The target was a DnaA N-terminal domain-containing protein from an unclassified Bosea.

Target sequence: MAVVPWYDEDDFADLLAIGGHDTDPRQSYQIWYRSAMQSVDDLLRAGNAVAFVTIKPQAYVTWLAGRENTPEMRRRYAEHLATEPREKADAAEANRLG

Starting antibody Fv, with VH and VL each numbered sequentially: VH: EVQLVESGGGLVQPGGSLRLSCAASEFPIRTFVMSWVRQAPGKGLEWVSVILFRTLRLYADSVKGRFTISRDNSKNTLYLQMNSLRAEDTGVYYCARTKGRYFDYWGQGTLVTVSS VL: DIQMTQSPSSLSASVGDRVTITCQASQDIGNRLNWYQQKPGKAPKLLIFDASSLYTGVPSRFSASGSGTDFTFTISSLQPEDIATYYCHQYRNYPQTFGQGTRLEIK

Backbone model:
């Protein structure tokens, strides 16, 4: 099971604006989306099942607790949300409520 | 001309509350990241709080739990609710806008004095 | 948190002098550093963004360079209207932070 961090288009600008060494506030969601879908296709071709985990910026920043926003931390948060069915279900509910 | 105008500053006792306003003109505040930055008398600039493009809000540790940033898009106005004020909160409070890299416009500031 | 340390805290120079101010970050911020000018009683004004890019309308006597942790701001020929306090500002991470400022005076 490959866990893939995902973002709603409406939240993407806030995720970039948090900052961090890899974020560019000018990046478009459409370009990100195409790159992300290519990565998903690569995972599927490698024989992985894929689980999308939508990251809500406020819940993520709360979990981050002052640590730097990095690609690794976003991946770890997505994996944290997906580690157990109950935890994944609870995190998805929190993400929808914002 | 793009303008940001702060108001609501004044003299208040420790433990008191103030609500600052920042009225924006010539641009919709919902399309920018909006911040409060303060400056104690004779001191440097200190970032206080930000409301990002949607709903995400961040605060400096020195004000967490006491200050609340908000905006009203229909009035094109940014707010800072300041509760449990302390002497060290004294300073000029600026609102500033950014697209995420730099503060391109700042208001004139509003003075908050917290003193017995 | 990223600490920003400016040097010097103050300096005096004559009109026409070359003035150099430095800013050091406590950790690598890439090029995510801006420079602001603040005159007494006024709001800060952006001069330089992204370490070295001159903001629109800023005179060419202002320049800056650096990346990572060490940054330099230069006025090539000081003018009377350049009397101000200058601040560096990092925007790589929240909390965003400013240097303590450098107060520039004319001799």
């Amino acid at each position: 099971m490959a866990v893939v961090p995902w973002y709603d288009e409406d939240d993407f600008a806030d995720l970039l604006a948090i900052g961090g060494h890899d974020t560019d506030p000018r990046q478009s969601y459409q370009i990100w989306y195409r790159s992300a879908m290519q990565s998903v296709d690569d995972l599927l071709r490698a024989g992985n099942a894929v689980a999308f985990v939508t990251i809500k910026p406020q819940a993520y920043v709360t979990w981050l607790a002052g640590r730097e926003n990095t690609p690794e931390m976003r991946r770890r948060y997505a994996e944290h949300l997906a580690t157990e069915p109950r935890e994944k279900a609870d995190a998805a509910e929190a993400n929808r409520l914002g | 001309e793009v303008q940001l105008v702060e108001s609501g500053g004044g003299l208040v006792q420790p433990g008191g509350s103030l609500r600052l306003s920042c009225a924006a003109s010539e641009f919709p505040i919902r399309t920018f990241v909006m911040s409060w930055v303060r400056q104690a008398p004779g001191k440097g600039l200190e970032w206080v709080s930000v409301i990002l493009f949607r709903t995400l809000r961040l605060y400096a540790d020195s004000v967490k739990g006491r200050f609340t940033i908000s905006r009203d898009n229909s009035k094109n106005t940014l707010y800072l609710q300041m509760n449990s004020l302390r002497a060290e909160d004294t300073g000029v409070y600026y609102c500033a806008r950014t697209k995420g890299r730099y503060f391109d416009y700042w208001g004139q500031g509003t003075l908050v004095t917290v003193s017995s | 948190d990223i600490q920003m340390t400016q040097s010097p805290s103050s300096l005096s120079a004559s009109v026409g002098d070359r003035v150099t101010i430095t800013c050091q970050a406590s950790q690598d911020i890439g090029n995510r550093l801006n420079w602001y000018q603040q005159k007494p009683g006024k709001a800060p004004k952006l001069l330089i963004f992204d370490a070295s890019s001159l903001y629109t309308g800023v005179p060419s006597r202002f320049s800056a360079s650096g990346s990572g942790t060490d940054f330099t701001f230069t006025i090539s020929s000081l003018q009377p209207e350049d009397i101000a306090t200058y601040y560096c500002h990092q925007y790589r991470n929240y909390p965003q932070t400013f240097g303590q400022g450098t107060r520039l005076e004319i001799k």

All structures and binding effects described here were computed, and none were measured.

## Design 1: VH F53T/R54G

In the starting CDR-H2, VH F53 rested against target A13 and A17, while VH R54 hydrogen-bonded to the target D10 backbone. Both made backbone hydrogen bonds to target D14. Benchmarked against the start, the variant ranked lower for predicted binding. It could not be placed reliably, but shrinking both side chains probably removed useful contact surface.

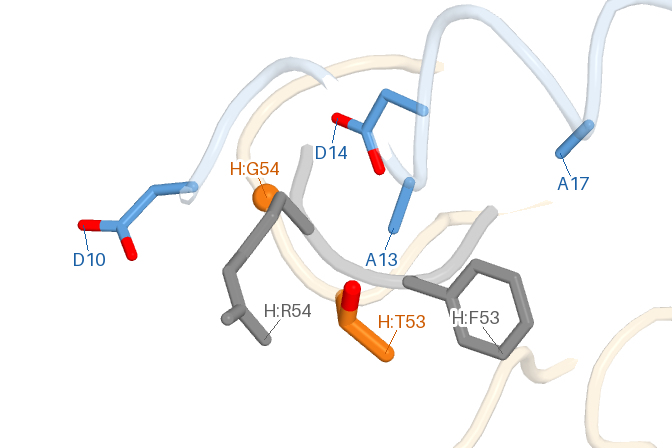
VH F53T/R54G near target D10, A13, D14 and A17, with old side chains gray, new ones orange and target residues blue. In every panel, a dashed line is a polar contact in that particular model; the text counts only contacts that most of the models share.

## Design 2: VH F53T/VL N93S

VH F53T was now paired with a substitution at VL N93, which lay against target E68. Introducing the pair lowered predicted affinity. The binding mode was uncertain, though threonine plausibly covered the target's alanines less well than an aromatic ring.

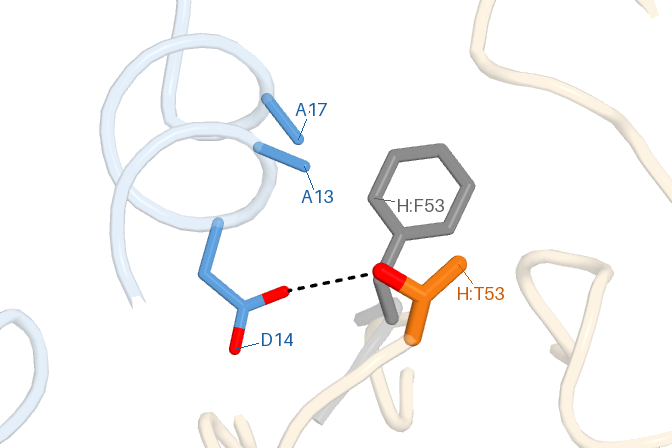
VH F53T beside target A13, D14 and A17.

## Design 3: VH R101Q/VL R32K

VH R101 in CDR-H3 sat near the like-charged target R26, and VL R32 in CDR-L1 hydrogen-bonded to the backbone of target G20, H21 and T23. Replacing both yielded a binder expected to grip less firmly than the start. No dependable pose emerged. Losing the branched hydrogen-bonding group of VL R32 may have outweighed any relief of repulsion.

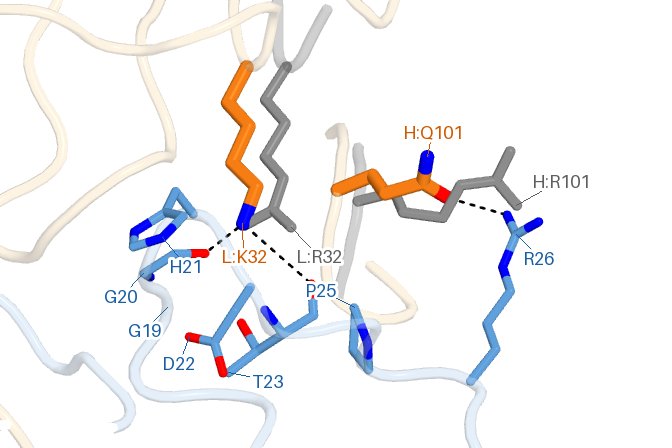
VH R101Q/VL R32K with target G20, H21, T23 and R26.

## Design 4: VL R92V/Y94D

In CDR-L3, VL R92 contacted target G20 and H21 and formed a salt bridge with target E68, while VL Y94 leaned on target I18. When valine and aspartate took their places, predicted affinity fell. The new contacts were unresolved, so the cost of either lost side chain remained unclear.

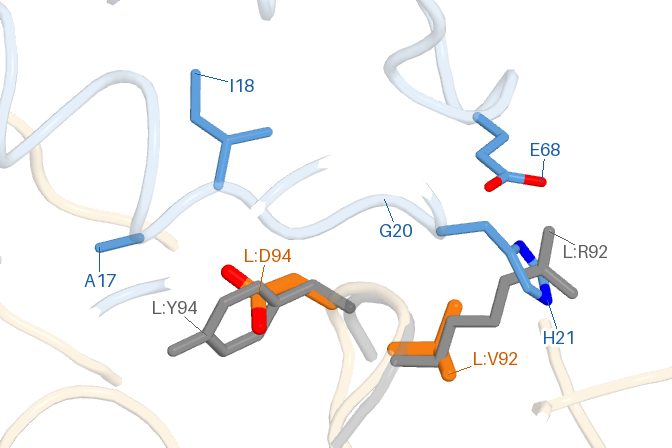
VL R92V/Y94D with target I18, G20, H21 and E68.

## Design 5: VH G100N/VL R92Q

VH G100 only grazed target P25, whereas VL R92 paired with target E68. Against the start, still the best design so far, this variant ranked about equally for predicted binding and was not kept. VH N100 reached target A17. VL Q92 lost the salt bridge but retained a backbone bond to target G20 and added a hydrogen bond to target H21, so gains and losses may have cancelled.

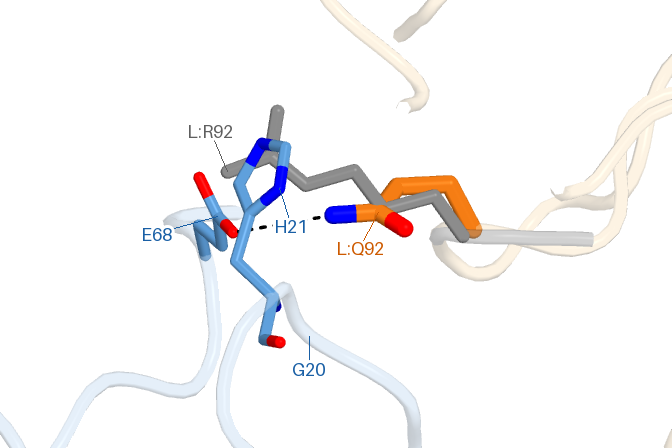
VL R92Q beside target G20, H21 and E68.

## Design 6: VH F53R/VL N93K

Positive charges replaced VH F53, over target A13 and A17, and VL N93, beside target E68. Introducing them left predicted affinity about unchanged, and neither was carried forward. Attraction to nearby acidic target residues might have offset the missing ring, but without a trustworthy pose this remained a guess.

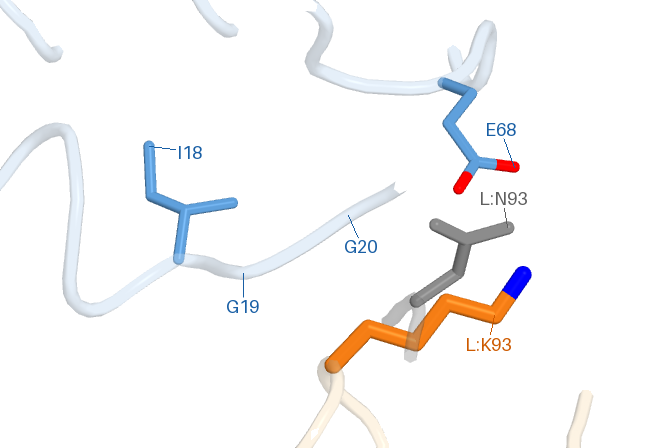
VL N93K with target I18, G19, G20 and E68.

## Design 7: VH L52F/VL Y94D

VH L52 lay against target D14 and A17, and VL Y94 against target I18. The substitutions yielded a binder predicted to grip far more firmly, making it the best design so far.

The pose shifted. VH F52 kept leucine's contacts and also reached target I18, while VL D94 hydrogen-bonded to the target G19 backbone. VL N93 gained a bond to the target G66 backbone, and VH R101 no longer sat near target R26. Fuller coverage of the helix by the larger ring was a plausible cause, although neither substitution was tested alone.

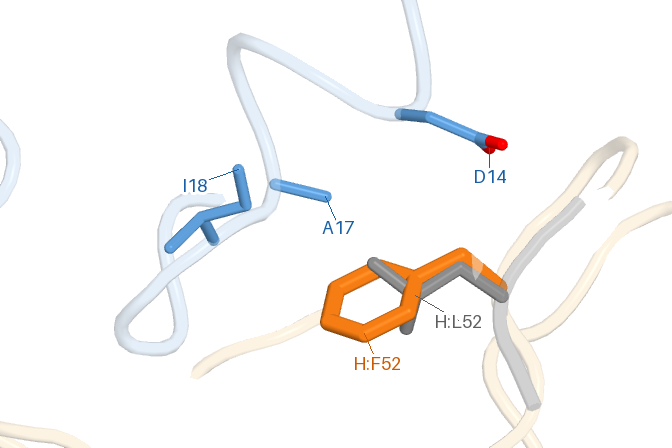
VH L52F with target D14, A17 and I18.

## Design 8: VH F53T/G100K

VH F53 now touched target A13, A17 and T23, while VH G100 skimmed target G20 through D22. When threonine and lysine went in, predicted affinity fell. VH T53 preserved the backbone bond to target D14 but lost the packing, and VH K100 made only glancing contact. The lysine apparently offered little to make up for the ring.

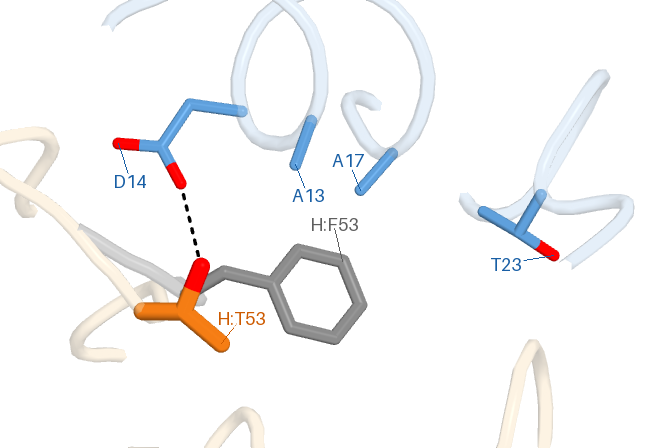
VH F53T with target A13, D14, A17 and T23.

## Design 9: VH F53G/VL Y91K

Two rings were replaced: VH F53 on the target helix and VL Y91 on target G20. Benchmarked against the best design so far, the variant ranked lower for predicted binding. In a shifted pose, VH G53 scarcely reached target D14 and A17, and VL K91 found no stable partner. New contacts from VH F52 and T55 seemingly could not repay the lost aromatic packing.

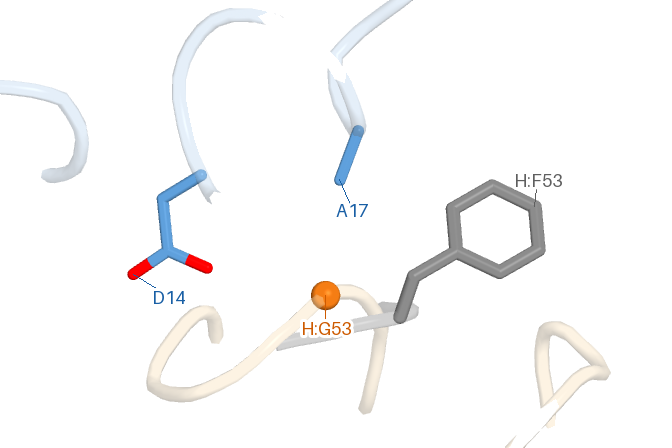
VH F53G near target D14 and A17, with the old binder superimposed on the new pose.

## Design 10: VH F53T/R54A

Next to the VH F53 ring, VH R54 lay against target D10 and D14 and formed a salt bridge with D10. Introducing the two small residues lowered predicted affinity sharply. No reliable pose was found. The drop exceeded that of design 8, suggesting that stripping both neighbouring side chains was especially costly.

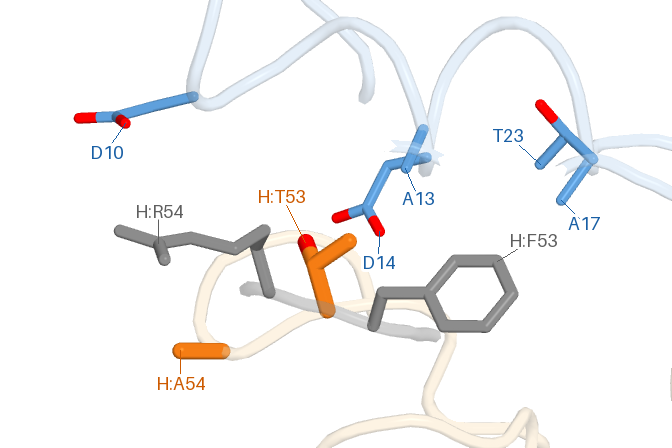
VH F53T/R54A, overlaid on the earlier design's pose, with target D10, A13, D14, A17 and T23.

## Design 11: VH R54H/VL N93S

VH R54 held its salt bridge to target D10, and VL N93 its hydrogen bond to the target G66 backbone. Changing both yielded a binder expected to grip more firmly, and it became the best design so far.

VH H54 lay against target D10, bonded to its backbone and added a hydrogen bond to target D11. VL S93 still touched target G66 but lost the bond. The contacts pointed to histidine's compact polar ring suiting this acidic patch, though serine's share could not be separated.

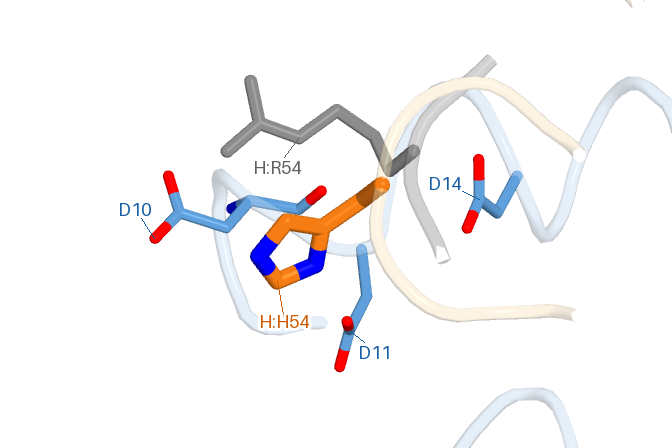
VH R54H with target D10, D11 and D14.

## Design 12: VH R57I/VL D94Y

VH R57 only brushed target Q58, while VL D94 bonded to the target G19 backbone. When isoleucine and the original tyrosine went in, predicted affinity rose, and both were carried forward.

VH I57 made a backbone hydrogen bond to target Q58, and VL Y94 again covered target I18. VH R101 and VL Y91 gained packing against target G20 and G19, respectively, and VL S93 bonded to the target G66 backbone, although VL R92 lost its salt bridge. Isoleucine may have helped position the backbone. The tyrosine's return also suggested that design 7 owed more to VH F52 than to VL D94.

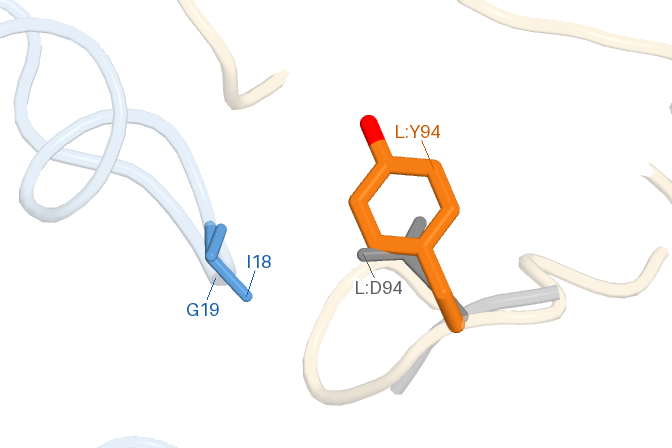
VL D94Y beside target I18 and G19.

## Design 13: VH Y102L/VL Y94L

VH Y102 had no lasting target contact, and VL Y94 rested on target I18. Compared with the best design so far, the double leucine variant ranked lower for predicted binding. VL L94 touched target I18 and V61, VH L102 stayed out of contact, and VH R101 lost packing against target D22. These contacts did not clearly explain the decline, though VH Y102 may have supported CDR-H3.

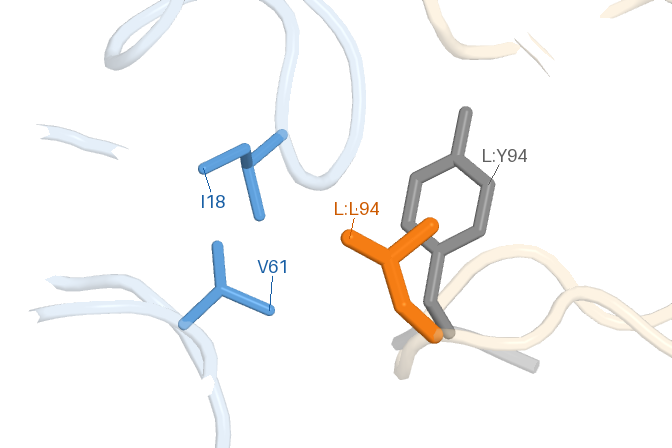
VL Y94L with target I18 and V61.

## Design 14: VH T55K/G100L

VH T55 made a backbone bond to target D14, and VH G100 lightly touched target A17, G19 and G20. Introducing the larger residues reduced predicted affinity. VH K55 kept the bond and VH L100 reached target A17, but VH H54 lost its bond to target D11, and VH R101 its packing against target G20 and D22. The new side chains probably disturbed their neighbours.

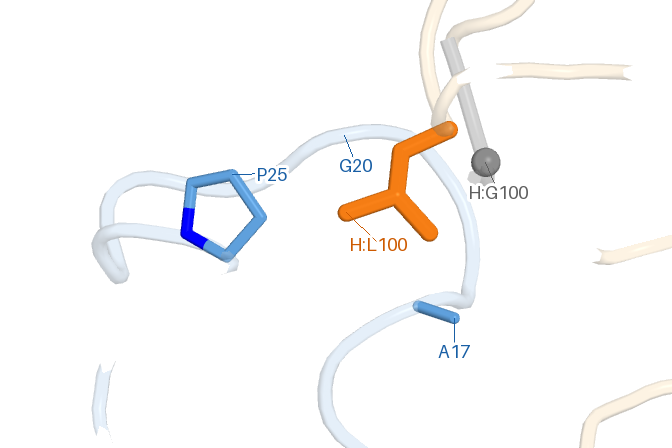
VH G100L near target A17, G20 and P25.

## Design 15: VH I57G/VL R32Y

VH I57 bonded to target Q58, and VL R32 by now formed a salt bridge with target E68. Replacing them yielded a binder predicted to grip far less firmly. Its placement was uncertain, but tyrosine could not supply the charge, and glycine may have loosened CDR-H2.

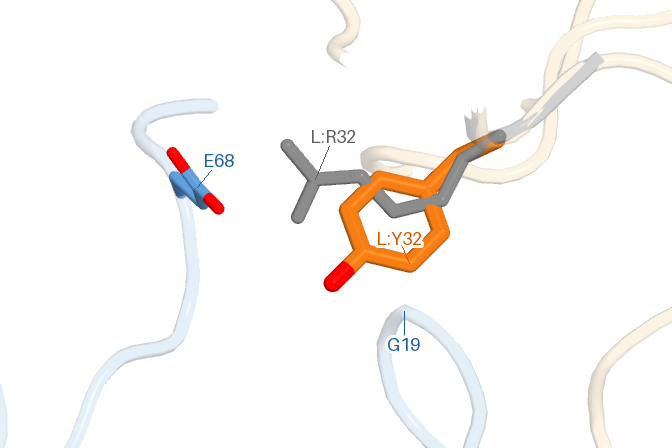
VL R32Y, overlaid on the earlier design's pose, with target G19 and E68.

## What the target wanted

Design 12 was the best overall, ranking far above the start for predicted binding, with a confidently modelled interface. It carried VH L52F/R54H/R57I and VL N93S.

Final sequence: VH: EVQLVESGGGLVQPGGSLRLSCAASEFPIRTFVMSWVRQAPGKGLEWVSVIFFHTLILYADSVKGRFTISRDNSKNTLYLQMNSLRAEDTGVYYCARTKGRYFDYWGQGTLVTVSS VL: DIQMTQSPSSLSASVGDRVTITCQASQDIGNRLNWYQQKPGKAPKLLIFDASSLYTGVPSRFSASGSGTDFTFTISSLQPEDIATYYCHQYRSYPQTFGQGTRLEIK

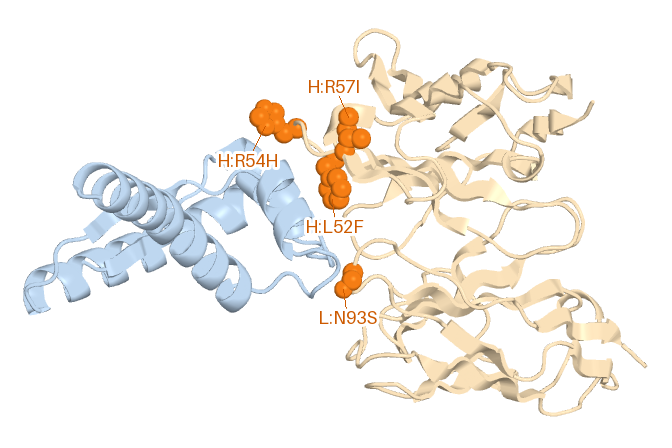
The whole final complex, with the target pale blue, the binder pale orange and side chains that differ from the start as orange spheres.

The predictions favored an interface built around CDR-H2. Aromatic rings at VH 52 and 53 covered target A13, A17 and I18, histidine at VH 54 met target D10 and D11, and backbone hydrogen bonds gathered around target D14. VH L56 and L58, never varied, supplied nonpolar contact with target V61, while isoleucine at VH 57 accompanied a backbone bond to target Q58.

In VL, the favored combination had tyrosines at 91 and 94 over target I18 through G20, serine at 93 beside target G66, and arginine at 32 opposite target E68.

Because substitutions came in pairs, preferences at single positions remained inferences. The predictions disfavored designs with small residues at VH 53 or 54, glycine at VH 57, lysine or leucine at VH 100, or lysine or tyrosine in place of VL R32.